Side-chain replacements in a minibinder against transcription factor IIIC-gamma

The starting design was an 88-residue helical minibinder that lay with its first and third helices against a helical patch of the transcription factor IIIC-gamma subunit from Nannochloropsis gaditana. All structures and binding effects described here were computed, and only experiments could confirm them.

Target sequence, possibly a single domain of the protein: MEDSNGAHGRDMEERGERLVKGATRALEQEVVYNMGRAFHQAGLLHMAVPFYQDALTIFDRYQEELRTVDGKGHVTREAAWNLVCIYREGECRELARLVVGRYLRMDRGTGIE

Starting binder: MTEKEREKFRKIVDSFFEAFDKAADELFSDNDDLEEAVEEFKEELPEQKEELLEAIEDPETTKEEFLKIFLKTFRSFLGMFRELIDAV

In silico complex, binder last:
């Protein structure tokens, strides 16, 4: 019955490829996020910030691919939360508010710089 | 660089290579078609790790020089990893 499943098998393979691509974008994000964590744990906050920002840029750039990943499968919210904590400790309330609005309230859309 | 700073940088280097090594293993686990490309990427990680560790141990390397070398290396490997993803 291989012929009866041929077209279905190819659709499943293409769907699997899209899931793998979304998962691989999440892996790229996790690498960047983990570097931010390493600098953050070392107390080098100014070095951690750009890594957390890069993790969020990956979400902005590859949002459609990341949609195929379970909500726990990418670290967008973790990167955003850590960045907010750094901004709040540095008294950068405007920057913290922008990050909350853009990444921690996922149903608002994108209208804030 | 102080010895306390060297220890921090050793941990950061370890974290860098652990992150890429884990990500490469997961990429291979999810996509057998990439086996050769992933293995090629993984073979470069230990060599570059040793170069970064040698830079840390060199008494002539300043903190700023090390961070510049590290960031350049990280961007290079992130670019290569992105190319693996694009090949999927």
């Amino acid at each position: 019955m291989e012929d009866s499943n041929g077209a279905h098998g190819r659709d499943m393979e293409e769907r699997g490829e899209r899931l793998v691509k979304g998962a691989t974008r999440a892996l790229e994000q996790e690498v960047v996020y983990n570097m931010g964590r390493a600098f953050h744990q070392a107390g080098l906050l100014h070095m951690a910030v750009p890594f957390y920002q890069d993790a969020l840029t990956i979400f902005d750039r590859y949002q459609e691919e990341l949609r195929t990943v379970d909500g726990k499968g990418h670290v967008t919210r973790e990167a955003a939360w850590n960045l907010v904590c750094i901004y709040r400790e540095g008294e950068c309330r405007e920057l913290a508010r922008l990050v909350v609005g853009r990444y921690l309230r996922m149903d608002r859309g994108t209208g804030i710089e | 660089m102080t010895e306390k700073e060297r220890e921090k940088f050793r941990k950061i280097v370890d974290s860098f290579f652990e992150a890429f090594d884990k990500a490469a293993d997961e990429l291979f686990s999810d996509n057998d078609d990439l086996e050769e490309a992933v293995e090629e990427f993984k073979e470069e990680l230990p060599e570059q790790k040793e170069e970064l560790l040698e830079a840390i141990e060199d008494p002539e390397t300043t903190k700023e020089e090390f961070l510049k070398i590290f960031l350049k290396t990280f961007r290079s490997f992130l670019g290569m990893f992105r190319e693996l993803i694009d090949a999927v």

The middle of the interface was hydrophobic, with the binder's Phe16, Phe20, Phe70 and Phe74 gathered around the target's Val31 and Met35. At one end, the binder's Lys8 and Ile12 met the target's Ala38, Phe39 and Ala42. At the other, the binder's Arg82 and Asp86 formed salt bridges with the target's Glu28 and Arg25, respectively. Each candidate was made from the best design so far, called the baseline, and compared with it.

1. Phe16Met was expected to help a great deal and became the baseline. This helix 1 position touched the target's Met35 both before and after, and the binder's distant Val88 gained a backbone hydrogen bond to target Lys21. A flexible methionine may have fitted against Met35 more comfortably than a rigid ring.

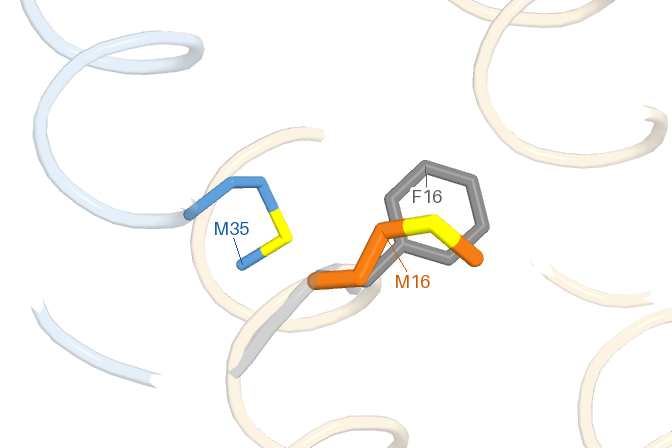
Phe16Met beside target Met35, with the old side chain in gray, the new one in orange and the target's residues in blue. In every panel, a dashed line is a polar contact in that particular model; some don't hold up in repeat predictions, and the text doesn't count them.

2. Phe74Tyr was predicted to make little difference, so the baseline stood. From helix 3, the tyrosine kept the phenylalanine's contacts with target Met35 and Phe51 but lost Val31, while binder Ile85 picked up target Glu28. The added hydroxyl found no evident partner.

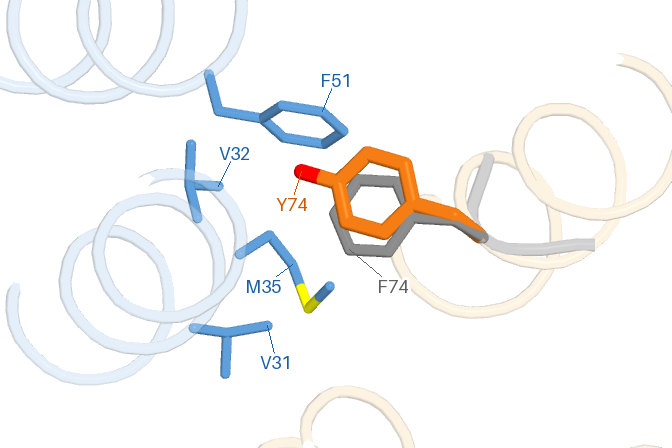
Phe74Tyr among target Val31, Val32, Met35 and Phe51.

3. Lys8Met + Ala23Tyr was expected to hurt badly. In helix 1, Lys8 had hydrogen-bonded to the backbone of target Ala42, and Ala23 had only grazed target Leu27 and Val31. The candidate could not be placed reliably on the target, so neither the missing amine nor the bulky ring could be singled out.

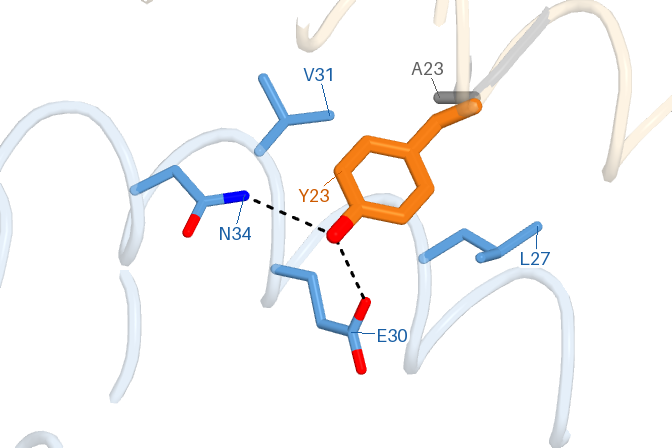
Ala23Tyr with target Leu27, Glu30, Val31 and Asn34.

4. With Glu26Pro, the prediction was that it would help, and it was carried forward. Like the glutamate, the proline rested against target Leu27, though binder Val88 lost its hydrogen bond to target Lys21. An uncharged ring might suit a leucine neighbor better, but the contacts did not settle the reason.

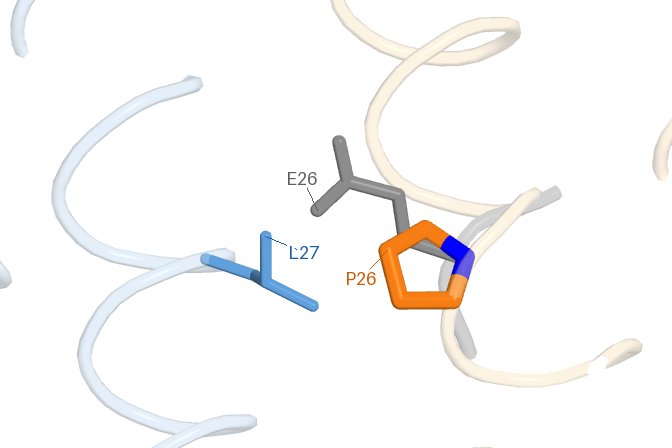
Glu26Pro next to target Leu27.

5. Met16Val was expected to hurt considerably. Valine still reached target Met35, but binder Leu71 lost target Met47, and binder Asp86 lost a backbone hydrogen bond that the baseline made to target Lys21. Since methionine had also beaten phenylalanine, the position seemed to favor a long, flexible chain over other hydrophobic shapes.

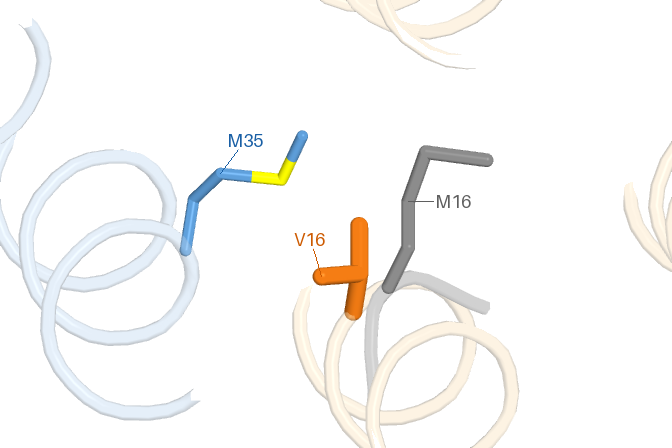
Met16Val alongside target Met35.

6. Val88Leu, at the binder's C-terminus, was expected to hurt. The longer side chain kept target Val20 and added Thr24, but the hydrogen bond between binder Asp86 and target Lys21 disappeared. That loss may have outweighed the extra contact at the rim.

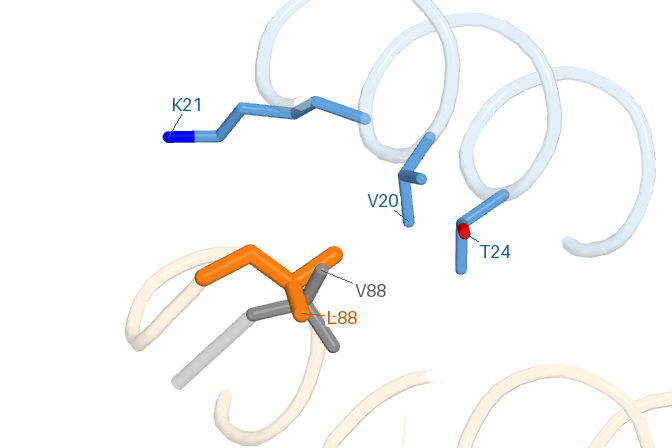
Val88Leu near target Val20, Lys21 and Thr24.

7. Phe81Thr came out as likely to hurt. The helix 3 ring had covered target Leu27 and Glu28, whereas threonine made no lasting contact, probably because it was too short. New contacts from binder Lys22, Leu78 and Val88 apparently did not compensate, and binder Asp86 again lost its bond to target Lys21.

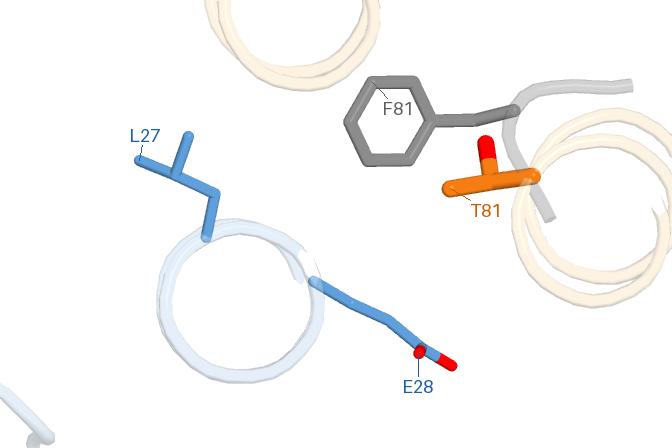
Phe81Thr opposite target Leu27 and Glu28.

8. Ile12Leu + Ala23Leu was expected to hurt severely. Leu12 retained target Ala38 and Phe39, while Leu23 found no stable partner where alanine had brushed target Leu27 and Val31. Binder Leu71 gained target Phe39, but Pro26 let go of target Leu27 and Asp86 of target Lys21. The damage could not be assigned to either replacement alone.

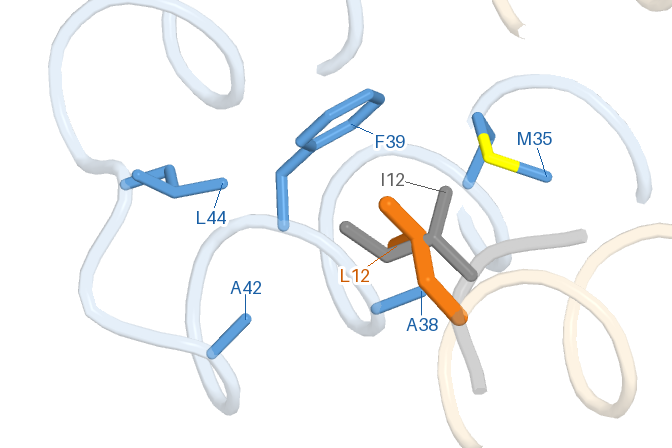
Ile12Leu with target Met35, Ala38, Phe39, Ala42 and Leu44.

9. Ala19Ser was expected to help, and it joined the baseline. Serine preserved the alanine's contact with target Val31 and also reached target Asn34, forming a hydrogen bond. The likely benefit was a polar partner for that amide at very little cost in space along helix 1.

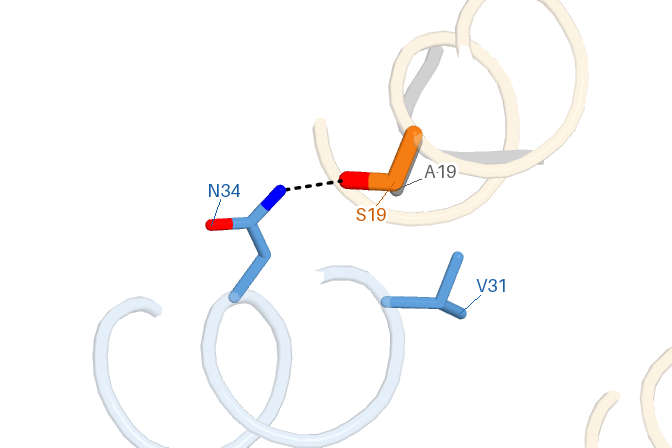
Ala19Ser beside target Val31 and Asn34.

10. Together, Phe81Leu + Asp86Glu were predicted to hurt. Leu81 held on to target Glu28 but not Leu27, and Glu86 kept the salt bridge to target Arg25 without the backbone hydrogen bond to Lys21. Both replacements were conservative, yet each shed an interaction, so either could have been responsible.

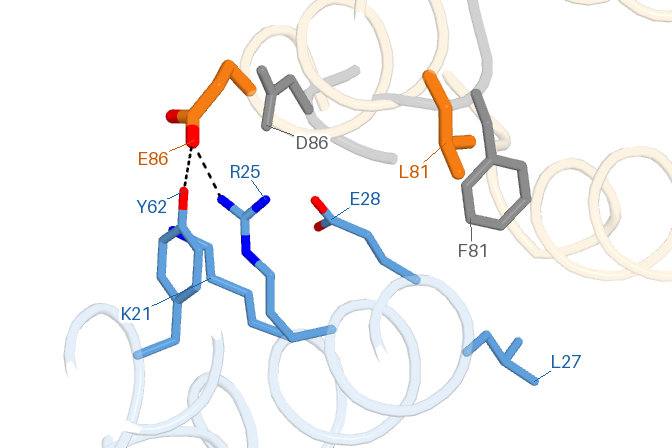
Phe81Leu + Asp86Glu with target Lys21, Arg25, Leu27, Glu28 and Tyr62.

11. Phe81Pro + Val88Ile was expected to hurt greatly. The binder shifted, and neither new residue stayed in touch with the target, so position 81 no longer covered target Leu27 and Glu28. Binder Leu71 and Ile85 lost contacts too. Proline within helix 3 could have distorted the backbone, although it was not tested alone.

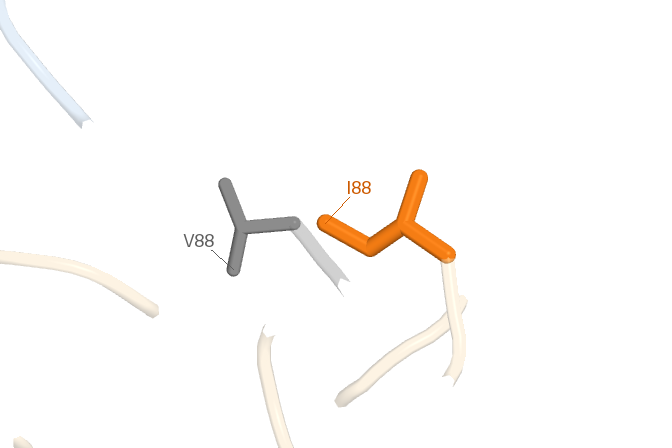
Val88Ile, with the old binder laid onto the new pose and no target residue close enough to draw.

12. Phe70Tyr + Ile85Tyr looked set to hurt by a wide margin. Tyr70 stayed against target Met35 and Phe39. Tyr85 kept only target Thr24, giving up the isoleucine's contacts with Arg25 and Glu28 and its backbone hydrogen bond to Lys21. This suggested a poor fit at position 85 without clearing Tyr70.

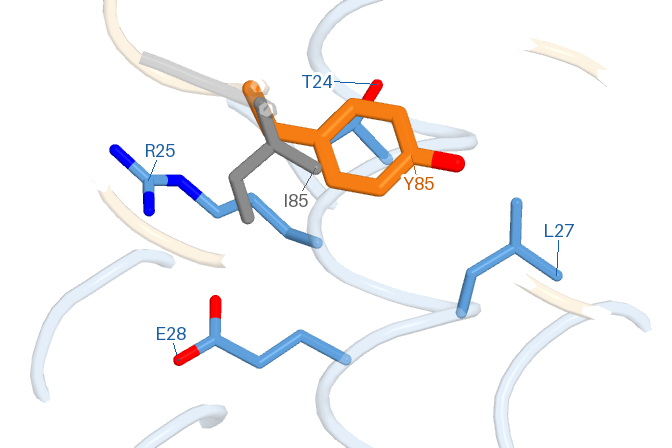
Ile85Tyr facing target Thr24, Arg25, Leu27 and Glu28.

13. Phe81Thr, now on the baseline containing Ser19, was expected to hurt heavily. With the ring over target Leu27 and Glu28 gone, no trustworthy arrangement of the complex emerged. The direction matched candidate 7, reinforcing the idea that this site needed a large hydrophobic side chain.

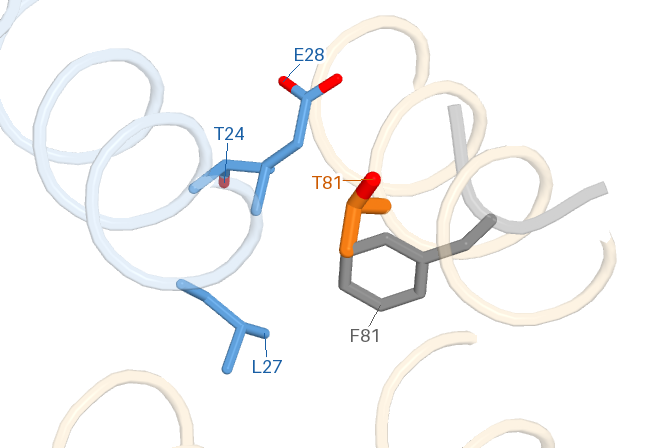
Phe81Thr with target Thr24, Leu27 and Glu28.

14. Ser19Tyr was expected to hurt a lot. Tyrosine touched target Met35 as well as Val31 and Asn34, but the hydrogen bond to Asn34 was gone. Its hydroxyl sits much farther from the backbone than serine's, and the ring may have crowded a site that had accommodated two small residues.

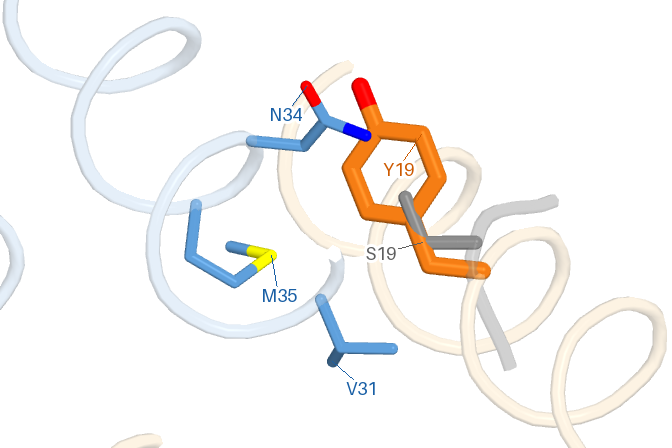
Ser19Tyr against target Val31, Asn34 and Met35.

15. For Ala23Asn, the expected effect was about neutral, and it was not kept. Asparagine made fuller contact with target Leu27 and Val31 than alanine had, and binder Phe81 also reached Val31. The cost of placing a polar amide against hydrophobic residues may have canceled the gain.

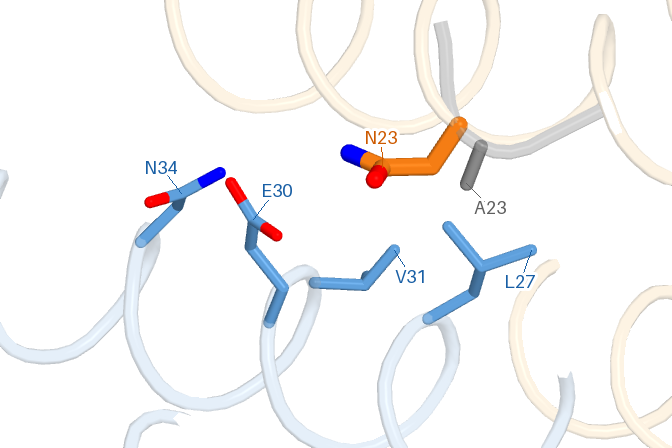
Ala23Asn near target Leu27, Glu30, Val31 and Asn34.

16. Arg82Met was predicted to hurt sharply. Methionine still lay against target Glu28 but could not form the arginine's salt bridge. Because the contact survived while the charge pairing did not, the positive charge was probably what mattered at this helix 3 position.

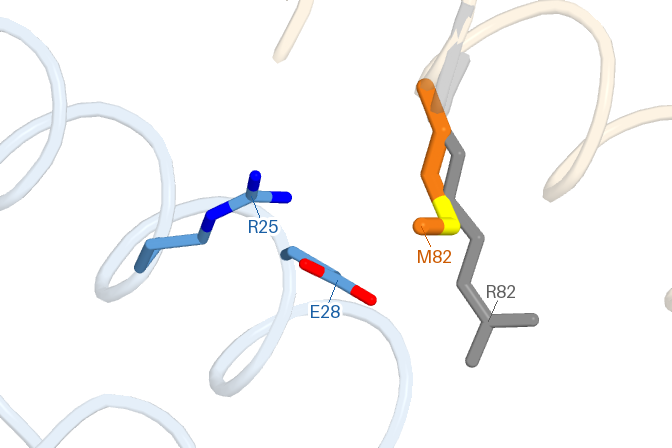
Arg82Met beside target Arg25 and Glu28.

17. Val88Leu, repeated on the baseline containing Ser19, was expected neither to help nor to hurt, and valine stayed. Leucine settled against target Thr24, where valine had only skimmed Val20, Lys21 and Thr24. Unlike in candidate 6, no hydrogen bond was lost elsewhere, which might explain the milder result.

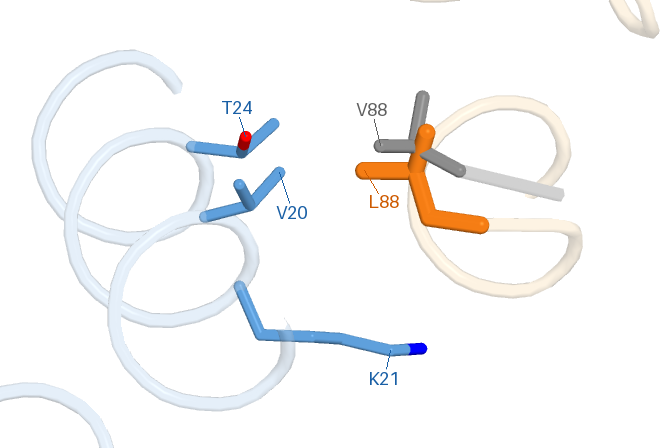
Val88Leu with target Val20, Lys21 and Thr24.

18. Glu7Arg + Lys8Ala was expected to help and became the baseline. Position 7 had no persistent target contact in either form, and Ala8 only just reached target Ala42, losing the lysine's hydrogen bond. The contacts did not explain the gain, and neither replacement could be credited separately.

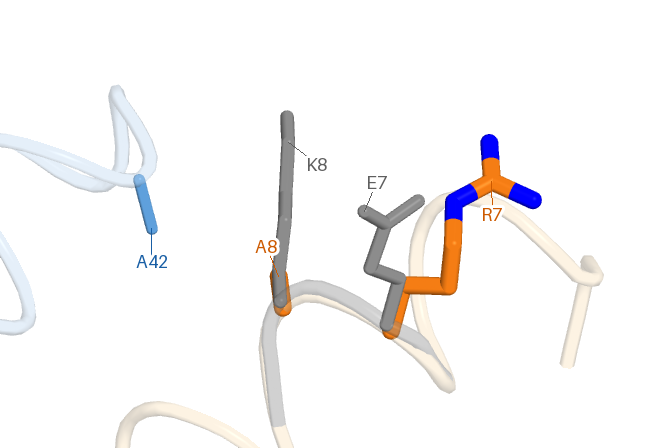
Glu7Arg + Lys8Ala shown with target Ala42.

19. Pro26Val + Arg82Leu was expected to hurt substantially. Val26 still touched target Leu27 and Leu82 still touched target Glu28, but the salt bridge vanished. Binder Leu78, Phe81 and Ile85 also lost target Val32, Glu28 and Arg25, respectively. The result echoed Arg82Met, though Val26 may have contributed.

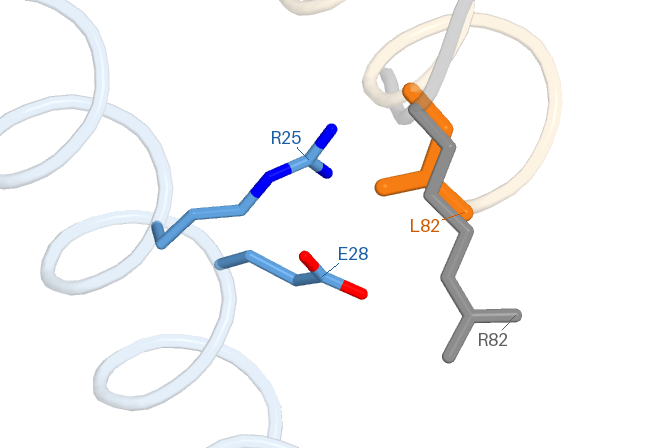
Arg82Leu next to target Arg25 and Glu28.

The best design overall was candidate 18, carrying Glu7Arg + Lys8Ala + Phe16Met + Ala19Ser + Glu26Pro. It was predicted to be far better than the starting design, and its interface was modelled with confidence.

Final binder: MTEKERRAFRKIVDSMFESFDKAADPLFSDNDDLEEAVEEFKEELPEQKEELLEAIEDPETTKEEFLKIFLKTFRSFLGMFRELIDAV

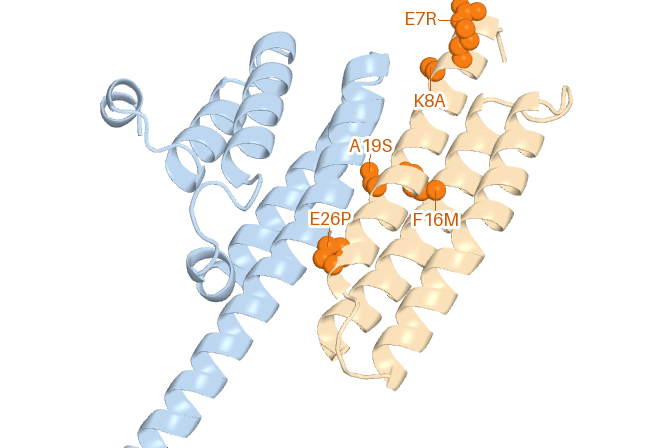
The whole final complex, with the target in pale blue, the binder in pale orange and side chains that differ from the start as orange spheres.

The predictions favored a hydrophobic center, with binder Ile12, Phe20, Leu67, Phe70, Leu71, Phe74 and Leu78 covering the target surface around Val31, Met35, Phe39 and Phe51. On helix 1, they preferred flexible methionine at position 16 against target Met35, a small hydrogen-bonding serine at 19 for target Asn34, and proline over glutamate at 26 beside target Leu27. On helix 3, they favored phenylalanine at 81 over target Leu27 and Glu28, and a positive charge at 82 to pair with Glu28. Binder Ile85 and Asp86 engaged the target around Lys21 and Arg25 and seemed worth keeping, although each was changed only as part of a pair.

The choices to avoid were valine or phenylalanine at binder position 16, a bulky ring at 19, a smaller residue at 81 and an uncharged one at 82. Larger side chains at 23 and 88 brought no predicted benefit, even when they touched more of the target.